Designing a minibinder against a bacterial YlxP-like protein

Target, the YlxP-like protein: MTIMVIGVGTATLRLAGARSLKDKRRVLKSILARLHNRFNVAAAEVDYQDSHQKAEVGIACVSTSGSHASQVLAAVMGFLEAEDAIELLAYHTELL

Starting binder: MSEVFSEEELEEIAARLRRYYLRKAAETYNPDEISVIVRYRPRRHRGRLSSEDDVIVRIIFRRNGVIITDYSAPISEFLSIR

Predicted starting complex, target first:
Amino acid sequence: MTIMVIGVGTATLRLAGARSLKDKRRVLKSILARLHNRFNVAAAEVDYQDSHQKAEVGIACVSTSGSHASQVLAAVMGFLEAEDAIELLAYHTELL
Amino acid sequence: MSEVFSEEELEEIAARLRRYYLRKAAETYNPDEISVIVRYRPRRHRGRLSSEDDVIVRIIFRRNGVIITDYSAPISEFLSIR
Repeated sequence: MTIMVIGVGTATLRLAGARSLKDKRRVLKSILARLHNRFNVAAAEVDYQDSHQKAEVGIACVSTSGSHASQVLAAVMGFLEAEDAIELLAYHTELL
Repeated sequence: MSEVFSEEELEEIAARLRRYYLRKAAETYNPDEISVIVRYRPRRHRGRLSSEDDVIVRIIFRRNGVIITDYSAPISEFLSIR
């Protein structure tokens, strides 16, 4: 039985209030910093770098429990869903 | 603004998608439980109340009570499924 589980996720975000790439990056930096403060995850922008109103964020967590990894990823998505500066358009999580 | 789908229509869509993924999921994930939830986004995140992109489909595959995949996207990505 495995003693290490990796959970992965992607989230597609709309930043309707962002008016420039600089504006978008400021919003994402704040969100990513708060993600790192609240959850034990790696997270980064992984797509749509050339769009100021859209972003894709990749998330990974490591655990000894699939249940714990799934719960962490669900909590991250709940955090993103609750953020007023962004709109969570879609997400996908998977245990590896 | 009027909603594009009634609650009854959302339940019918959820049931149809669940049957579809029951047939397809054995090929890849072999889950023992599949949940499909179809609902409107929270009002604070909607661009317009009547848009199909304001309706979200969430598909959850579990095995032994553990979520092994969780996928959420606007209903427009699923409308080709009958």

All structures and effects on binding described here are computed predictions, not laboratory measurements.

1. The predicted verdict on arginine in place of Leu10, together with histidine in place of Tyr71, is improved binding over the starting binder. On the binder's third strand, Tyr71 rests against target His92; histidine keeps that contact and adds a hydrogen bond. Position 10, in the binder's first helix, makes no lasting contact either way. The new bond is the likelier cause, though the mutations are not tested separately. Both carry forward into the parent, the best design so far, on which each step builds.

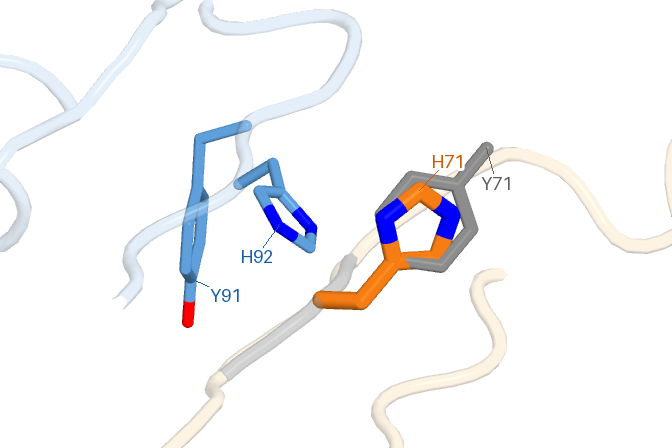
Histidine in place of Tyr71 beside target Tyr91 and His92, with the old side chain gray, the new one orange and target residues blue. Throughout, dashed lines are the polar contacts of just the one model drawn; only those that persist from model to model count as bonds in the text.

2. With the parent as the baseline, glycine in place of Thr69 plus arginine in place of Ser72 lowers predicted affinity. Both sit on the binder's third strand. Arg72 keeps the backbone pairing with target Tyr91 and gains a salt bridge to target Glu81, but binder Arg41 lets go of target Leu88 and Leu89, and binder His71 trades its bond to target His92 for one to the Tyr91 backbone. Flexible glycine may loosen the strand, or arginine may disturb its neighbours. Neither is kept.

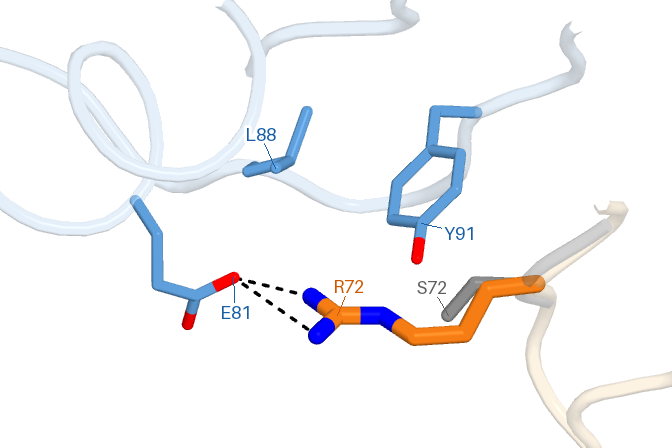
Arginine in place of Ser72, with target Glu81, Leu88 and Tyr91.

3. Methionine in place of Arg41, combined with isoleucine in place of Ala73, is expected to weaken binding greatly. From a binder loop, Arg41 forms a salt bridge with target Glu87, bonds to the Leu88 backbone and lies against Leu89. Uncharged methionine does none of this and only grazes target Glu81. On the binder's third strand, Ile73 presses against target Ala90. Losing the arginine's contacts is plausibly costly, but either mutation could contribute. The parent stays.

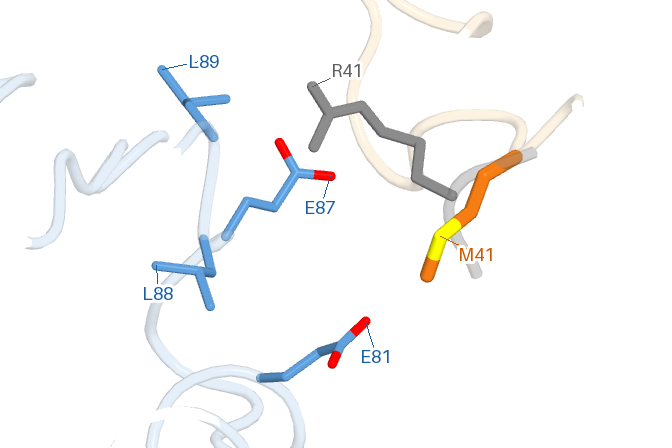
Methionine in place of Arg41, with target Glu81, Glu87, Leu88 and Leu89.

4. Against the parent, the variant with valine in place of Arg58 and methionine in place of Val66 loses heavily on predicted affinity. In the parent, second-strand Arg58 hydrogen-bonds to target Tyr91, and third-strand Val66 sits against target Gly66 and Ser67. The variant cannot be placed reliably on the target, so there are no new contacts to interpret. Both mutations are dropped.

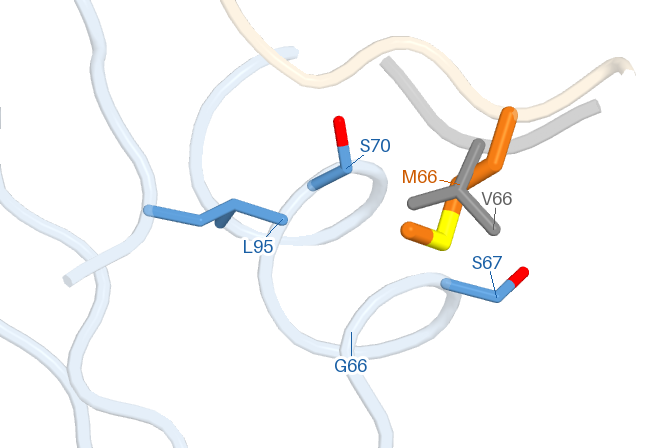
Methionine in place of Val66, with target Gly66, Ser67, Ser70 and Leu95.

5. For leucine in place of Val66, modelled binding remains about level with the parent's. The longer side chain still meets target Gly66 and Ser67 and now reaches Leu95, while binder Ile67 loses its backbone hydrogen bond to target Ser70. The gain and loss may cancel. Valine stays.

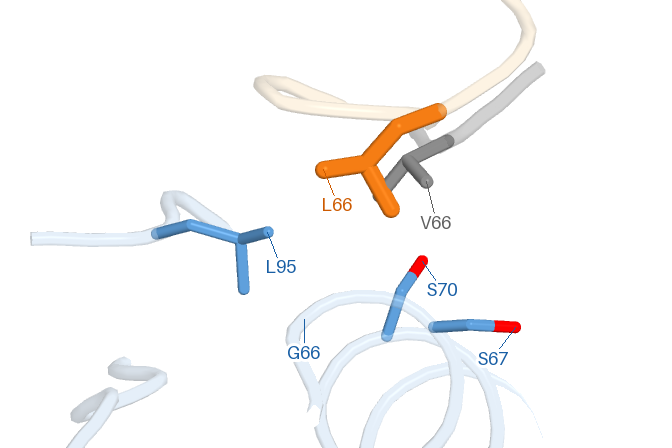
Leucine in place of Val66, with target Gly66, Ser67, Ser70 and Leu95.

6. The binder with lysine in place of Arg41 and serine in place of Asp70 is predicted to roughly match the parent. Lysine keeps the salt bridge to target Glu87, but loses Leu88 and Leu89 and lies near the target's similarly charged Arg14. On the third strand, serine gives up aspartate's hydrogen bond and packing with target Tyr91 for extra bonds to His92 and Thr93. Binder Arg58 gains a salt bridge to target Glu81. These exchanges seem to balance, and the parent is retained.

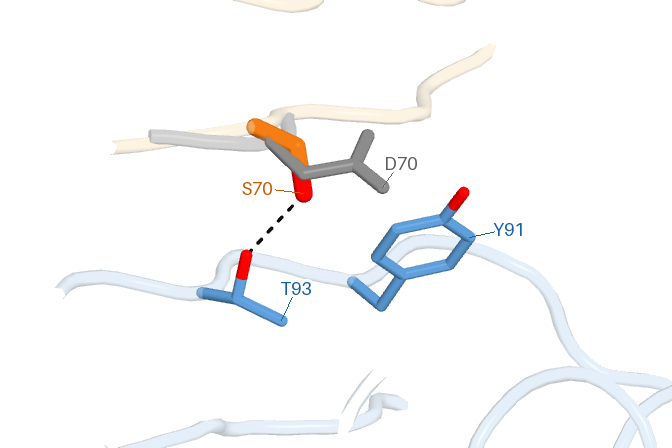
Serine in place of Asp70, with target Tyr91 and Thr93.

7. The computed verdict on lysine in place of Asp70 is reduced binding. Lysine preserves the backbone pairing with target Thr93 and still leans on Tyr91, but no longer hydrogen-bonds to it. Binder His71 gains a bond to that tyrosine's backbone, apparently without compensating. A short hydrogen-bond acceptor seems to suit this site better than a long, positive side chain, and aspartate stays.

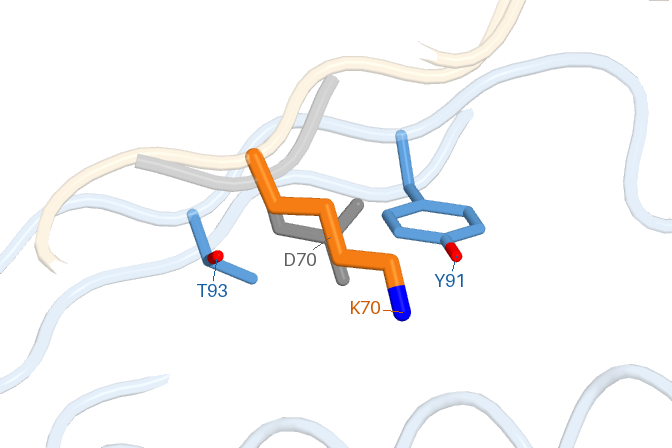
Lysine in place of Asp70, with target Tyr91 and Thr93.

8. Taking the parent as the baseline, phenylalanine in place of Ile67 lowers modelled affinity. This third-strand position exchanges a backbone hydrogen bond to target Ser70 for packing against Ser70 and Leu95, and the binder shifts. Its Arg41 leaves target Glu87, Leu88 and Leu89 for Glu81, while its Arg43 pairs with target Glu87 but approaches the positive Arg14. Making room for the ring probably displaces distant contacts, so the mutation is discarded.

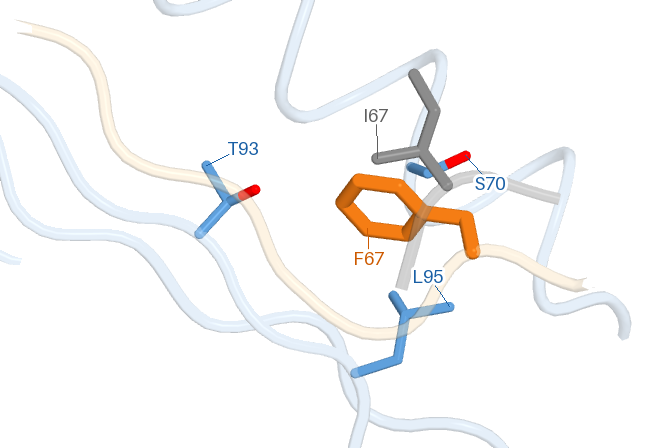
Phenylalanine in place of Ile67, with target Ser70, Thr93 and Leu95.

9. Methionine in place of Asp70 is expected to weaken binding. It lies against target Ala74, Tyr91 and Thr93, a broader surface than aspartate covers. However, binder positions 70 and 58 both lose their hydrogen bonds to target Tyr91, although binder His71 gains one to its backbone. Extra nonpolar contact appears a poor substitute for that polar arrangement, and the parent stands.

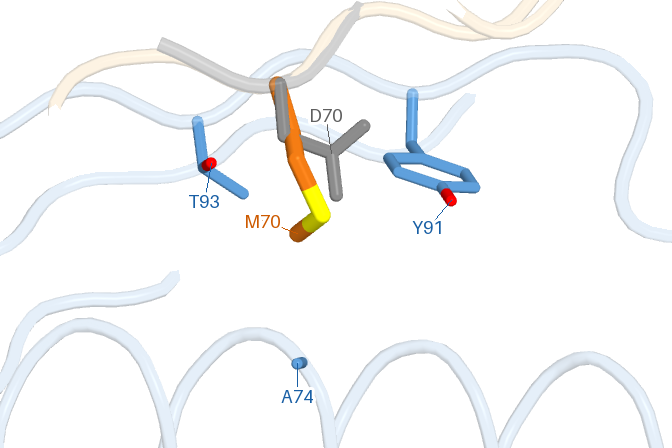
Methionine in place of Asp70, with target Ala74, Tyr91 and Thr93.

10. Against the parent, the variant with isoleucine in place of Ala73 loses on predicted affinity. Alanine only brushes target Leu89 and Ala90, whereas isoleucine settles against Ala90, and binder Thr69 gains contact with target Glu94. These contacts do not explain the loss. The drop is smaller than in step 3, which suggests that replacing binder Arg41 did additional harm there. Alanine stays.

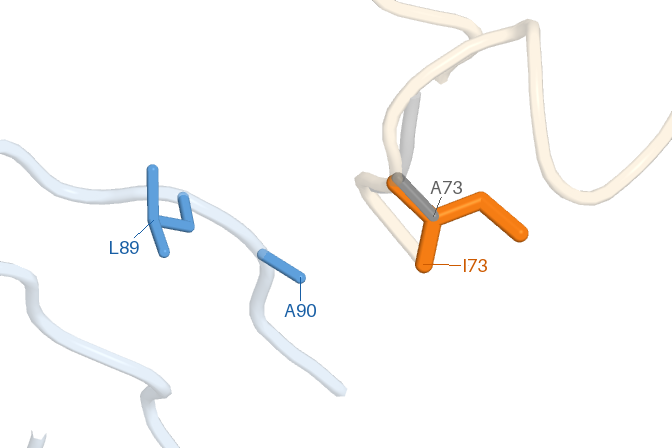
Isoleucine in place of Ala73, with target Leu89 and Ala90.

11. For methionine in place of Ser72, predicted binding improves relative to the parent. Serine touches only target Tyr91. Methionine keeps the backbone pairing with that residue and spreads across target Leu88, Leu89, Ala90 and Tyr91, while binder Asp70 adds a backbone bond to target Thr93. A flexible, nonpolar chain probably covers this hydrophobic patch as little serine cannot. This variant becomes the parent.

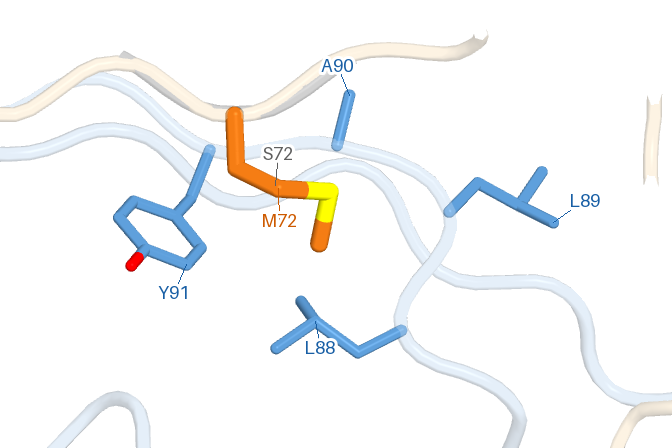
Methionine in place of Ser72, with target Leu88, Leu89, Ala90 and Tyr91.

12. The binder with phenylalanine in place of Met72 is predicted to underperform the parent. The ring holds on to target Leu89, Ala90 and Tyr91 but misses Leu88, and binder His71 no longer rests against target His92. Shape seems to matter as well as hydrophobicity, since a rigid ring cannot bend along a surface. Methionine stays.

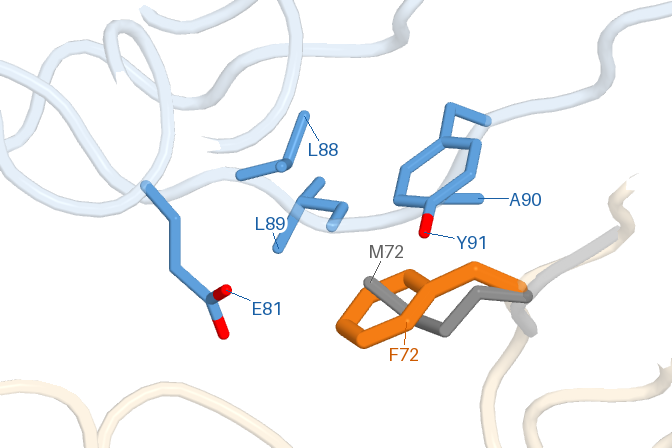
Phenylalanine in place of Met72, with target Glu81, Leu88, Leu89, Ala90 and Tyr91.

13. The modelled verdict on arginine in place of Val66 is reduced binding. Arginine keeps valine's contacts with target Gly66 and Ser67 and adds Leu95, just as leucine did without penalty. The contacts alone therefore give no reason, though putting a charge beside a largely nonpolar surface may be costly. Valine is retained.

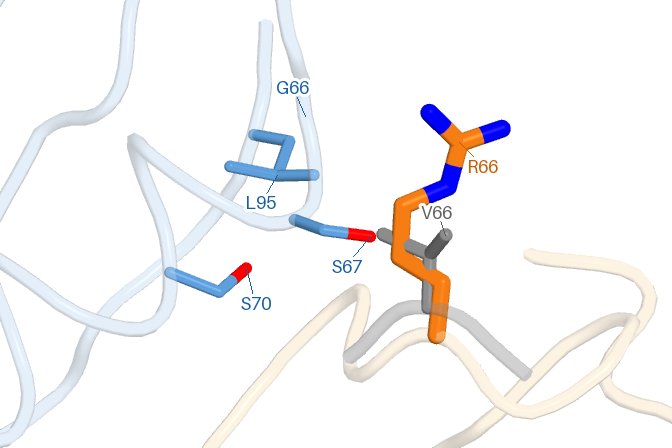
Arginine in place of Val66, with target Gly66, Ser67, Ser70 and Leu95.

14. With the parent as the baseline, leucine in place of Asp70 sharply lowers predicted affinity. Leucine maintains the backbone bonds to target Thr93 and nestles against Ala74 and Thr93, but loses both the hydrogen bond and the packing with Tyr91. Binder Val66 also comes away from target Gly66. Lysine and methionine at least touched the tyrosine, and serine offered another side-chain hydrogen bond; leucine does neither, which may explain the larger loss. It is not kept.

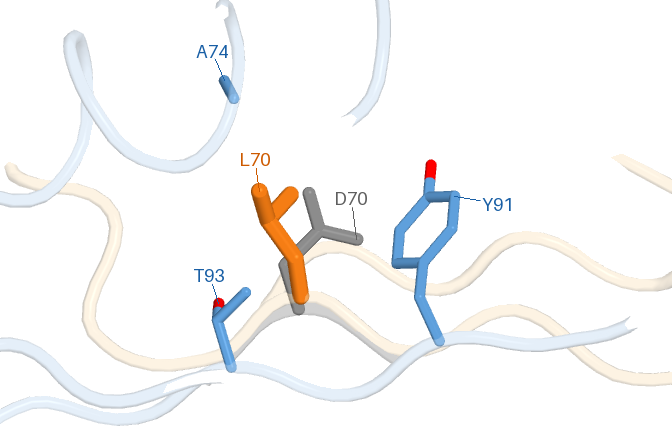
Leucine in place of Asp70, with target Ala74, Tyr91 and Thr93.

15. Glutamate in place of Arg48, along with serine in place of Asp70, is expected to weaken binding. Binder loop position 48 has no stable contact in either form. As in step 6, serine swaps target Tyr91 for bonds to His92 and Thr93, and binder Arg58 pairs with target Glu81. This time, however, binder His71 leaves target His92 for the Tyr91 backbone, and Tyr29, in the binder's first helix, loses its hydrogen bond to target Glu94. Serine's effect may depend on its surroundings, or the charge reversal may act indirectly. The parent stays.

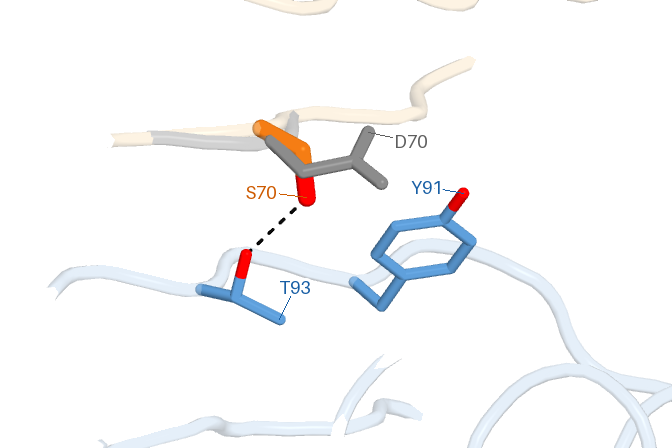
Serine in place of Asp70, with target Tyr91 and Thr93.

16. Against the parent, the variant with tyrosine in place of Arg44 and tryptophan in place of Arg48 roughly ties on computed affinity. Binder Arg44 bonds to the backbone of target Glu81 and forms a salt bridge with Asp84, whereas neither aromatic residue engages the target consistently. Those loop contacts appear dispensable, perhaps because water competes for them. Neither mutation carries forward.

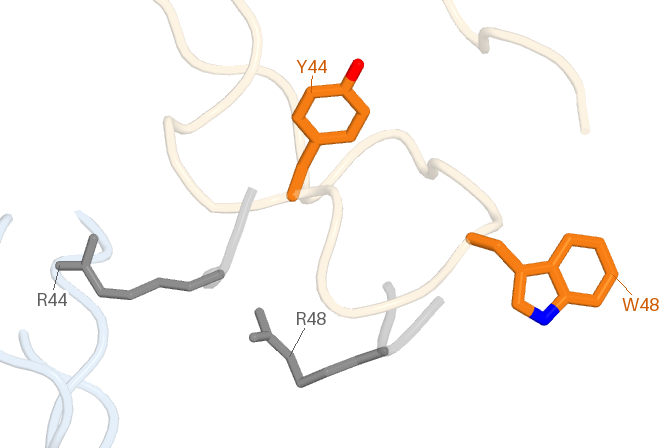
Tyrosine in place of Arg44 and tryptophan in place of Arg48, with the old binder overlaid on the new pose and no target residue near enough to draw.

17. For alanine in place of Met72, predicted binding deteriorates relative to the parent. The backbone pairing and contact with target Tyr91 survive, but a methyl group does not reach Leu88, Leu89 or Ala90. Binder Tyr29 and Arg41 also lose hydrogen bonds, while binder Arg41 and Arg43 gain salt bridges to target Glu81 and Glu87, respectively. This supports the idea that covering the hydrophobic patch matters, and methionine stays.

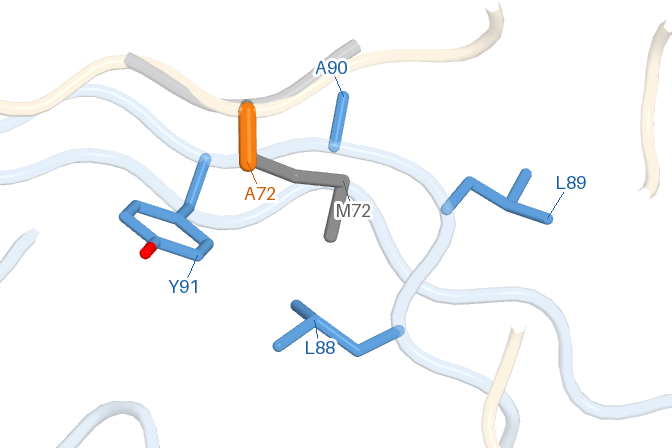
Alanine in place of Met72, with target Leu88, Leu89, Ala90 and Tyr91.

18. The binder with serine in place of Arg48 and glycine in place of Arg58 is expected to underperform the parent. Position 48 again forms no lasting contact, while glycine removes a hydrogen bond to target Tyr91 and may destabilize the binder's second strand. Binder Tyr29 and Arg41 lose hydrogen bonds too, though Arg41 gains a salt bridge to target Glu81. Glycine is the likelier cause, but it is not tested alone. Both mutations are dropped.

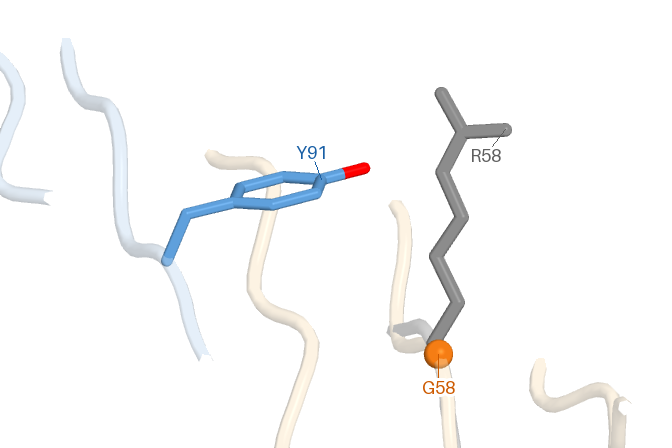
Glycine in place of Arg58, with target Tyr91.

19. The predicted verdict on valine in place of Thr69 is improved binding. Both residues only skim target His92, Thr93 and Glu94, and binder Asp70 loses its extra backbone bond to target Thr93, so the contacts do not account for the gain. Valine favors strand geometry and may steady the binder's third strand. The mutation is kept.

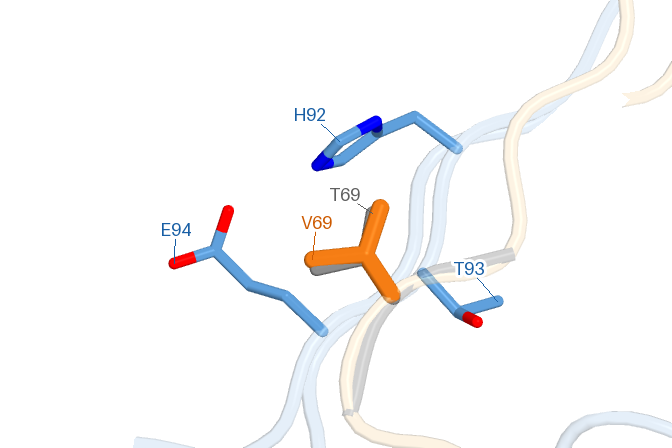
Valine in place of Thr69, with target His92, Thr93 and Glu94.

The best design overall comes from step 19. It carries Arg10, Val69, His71 and Met72, has a confidently modelled interface, and is predicted to bind far better than the starting binder.

Final binder: MSEVFSEEEREEIAARLRRYYLRKAAETYNPDEISVIVRYRPRRHRGRLSSEDDVIVRIIFRRNGVIIVDHMAPISEFLSIR

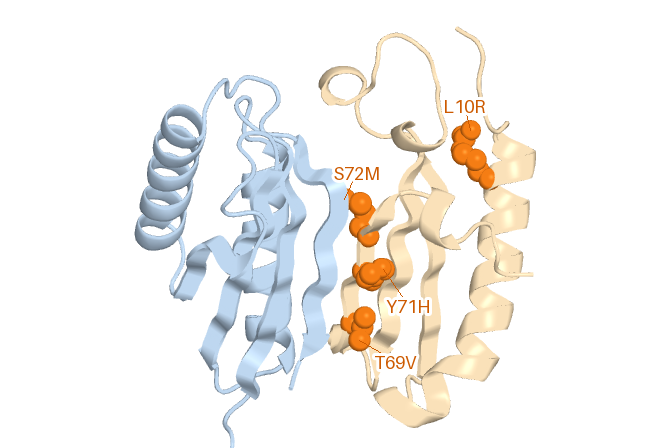
The whole final complex, with the target pale blue, the binder pale orange and the side chains that differ from the start as orange spheres.

The predictions favor a binder that lays a strand alongside the target's, with binder positions 68, 70 and 72 pairing backbone to backbone with target Leu95, Thr93 and Tyr91. Binder position 72 does best with flexible, nonpolar methionine, which spans target Leu88 to Tyr91. Binder position 70 favors aspartate, which joins binder Arg58 in hydrogen-bonding to target Tyr91. Histidine at binder position 71 appears to suit target His92, and arginine at binder position 41 holds the backbone of target Leu88 and Leu89. Along the rest of the binder strand, the favored choices are valine or leucine at 66, isoleucine at 67, valine at 69 and alanine at 73.

In the binder, the predictions disfavor lysine or large nonpolar residues at 70, phenylalanine at 67, phenylalanine or alanine at 72, arginine at 66 and isoleucine at 73. Replacing Arg58, removing the charge at 41 or putting glycine in a strand also looks risky, although that evidence comes from paired mutations. Added contacts and salt bridges do not by themselves bring better predicted binding, particularly when contacts with target Leu88 to His92 are lost in exchange.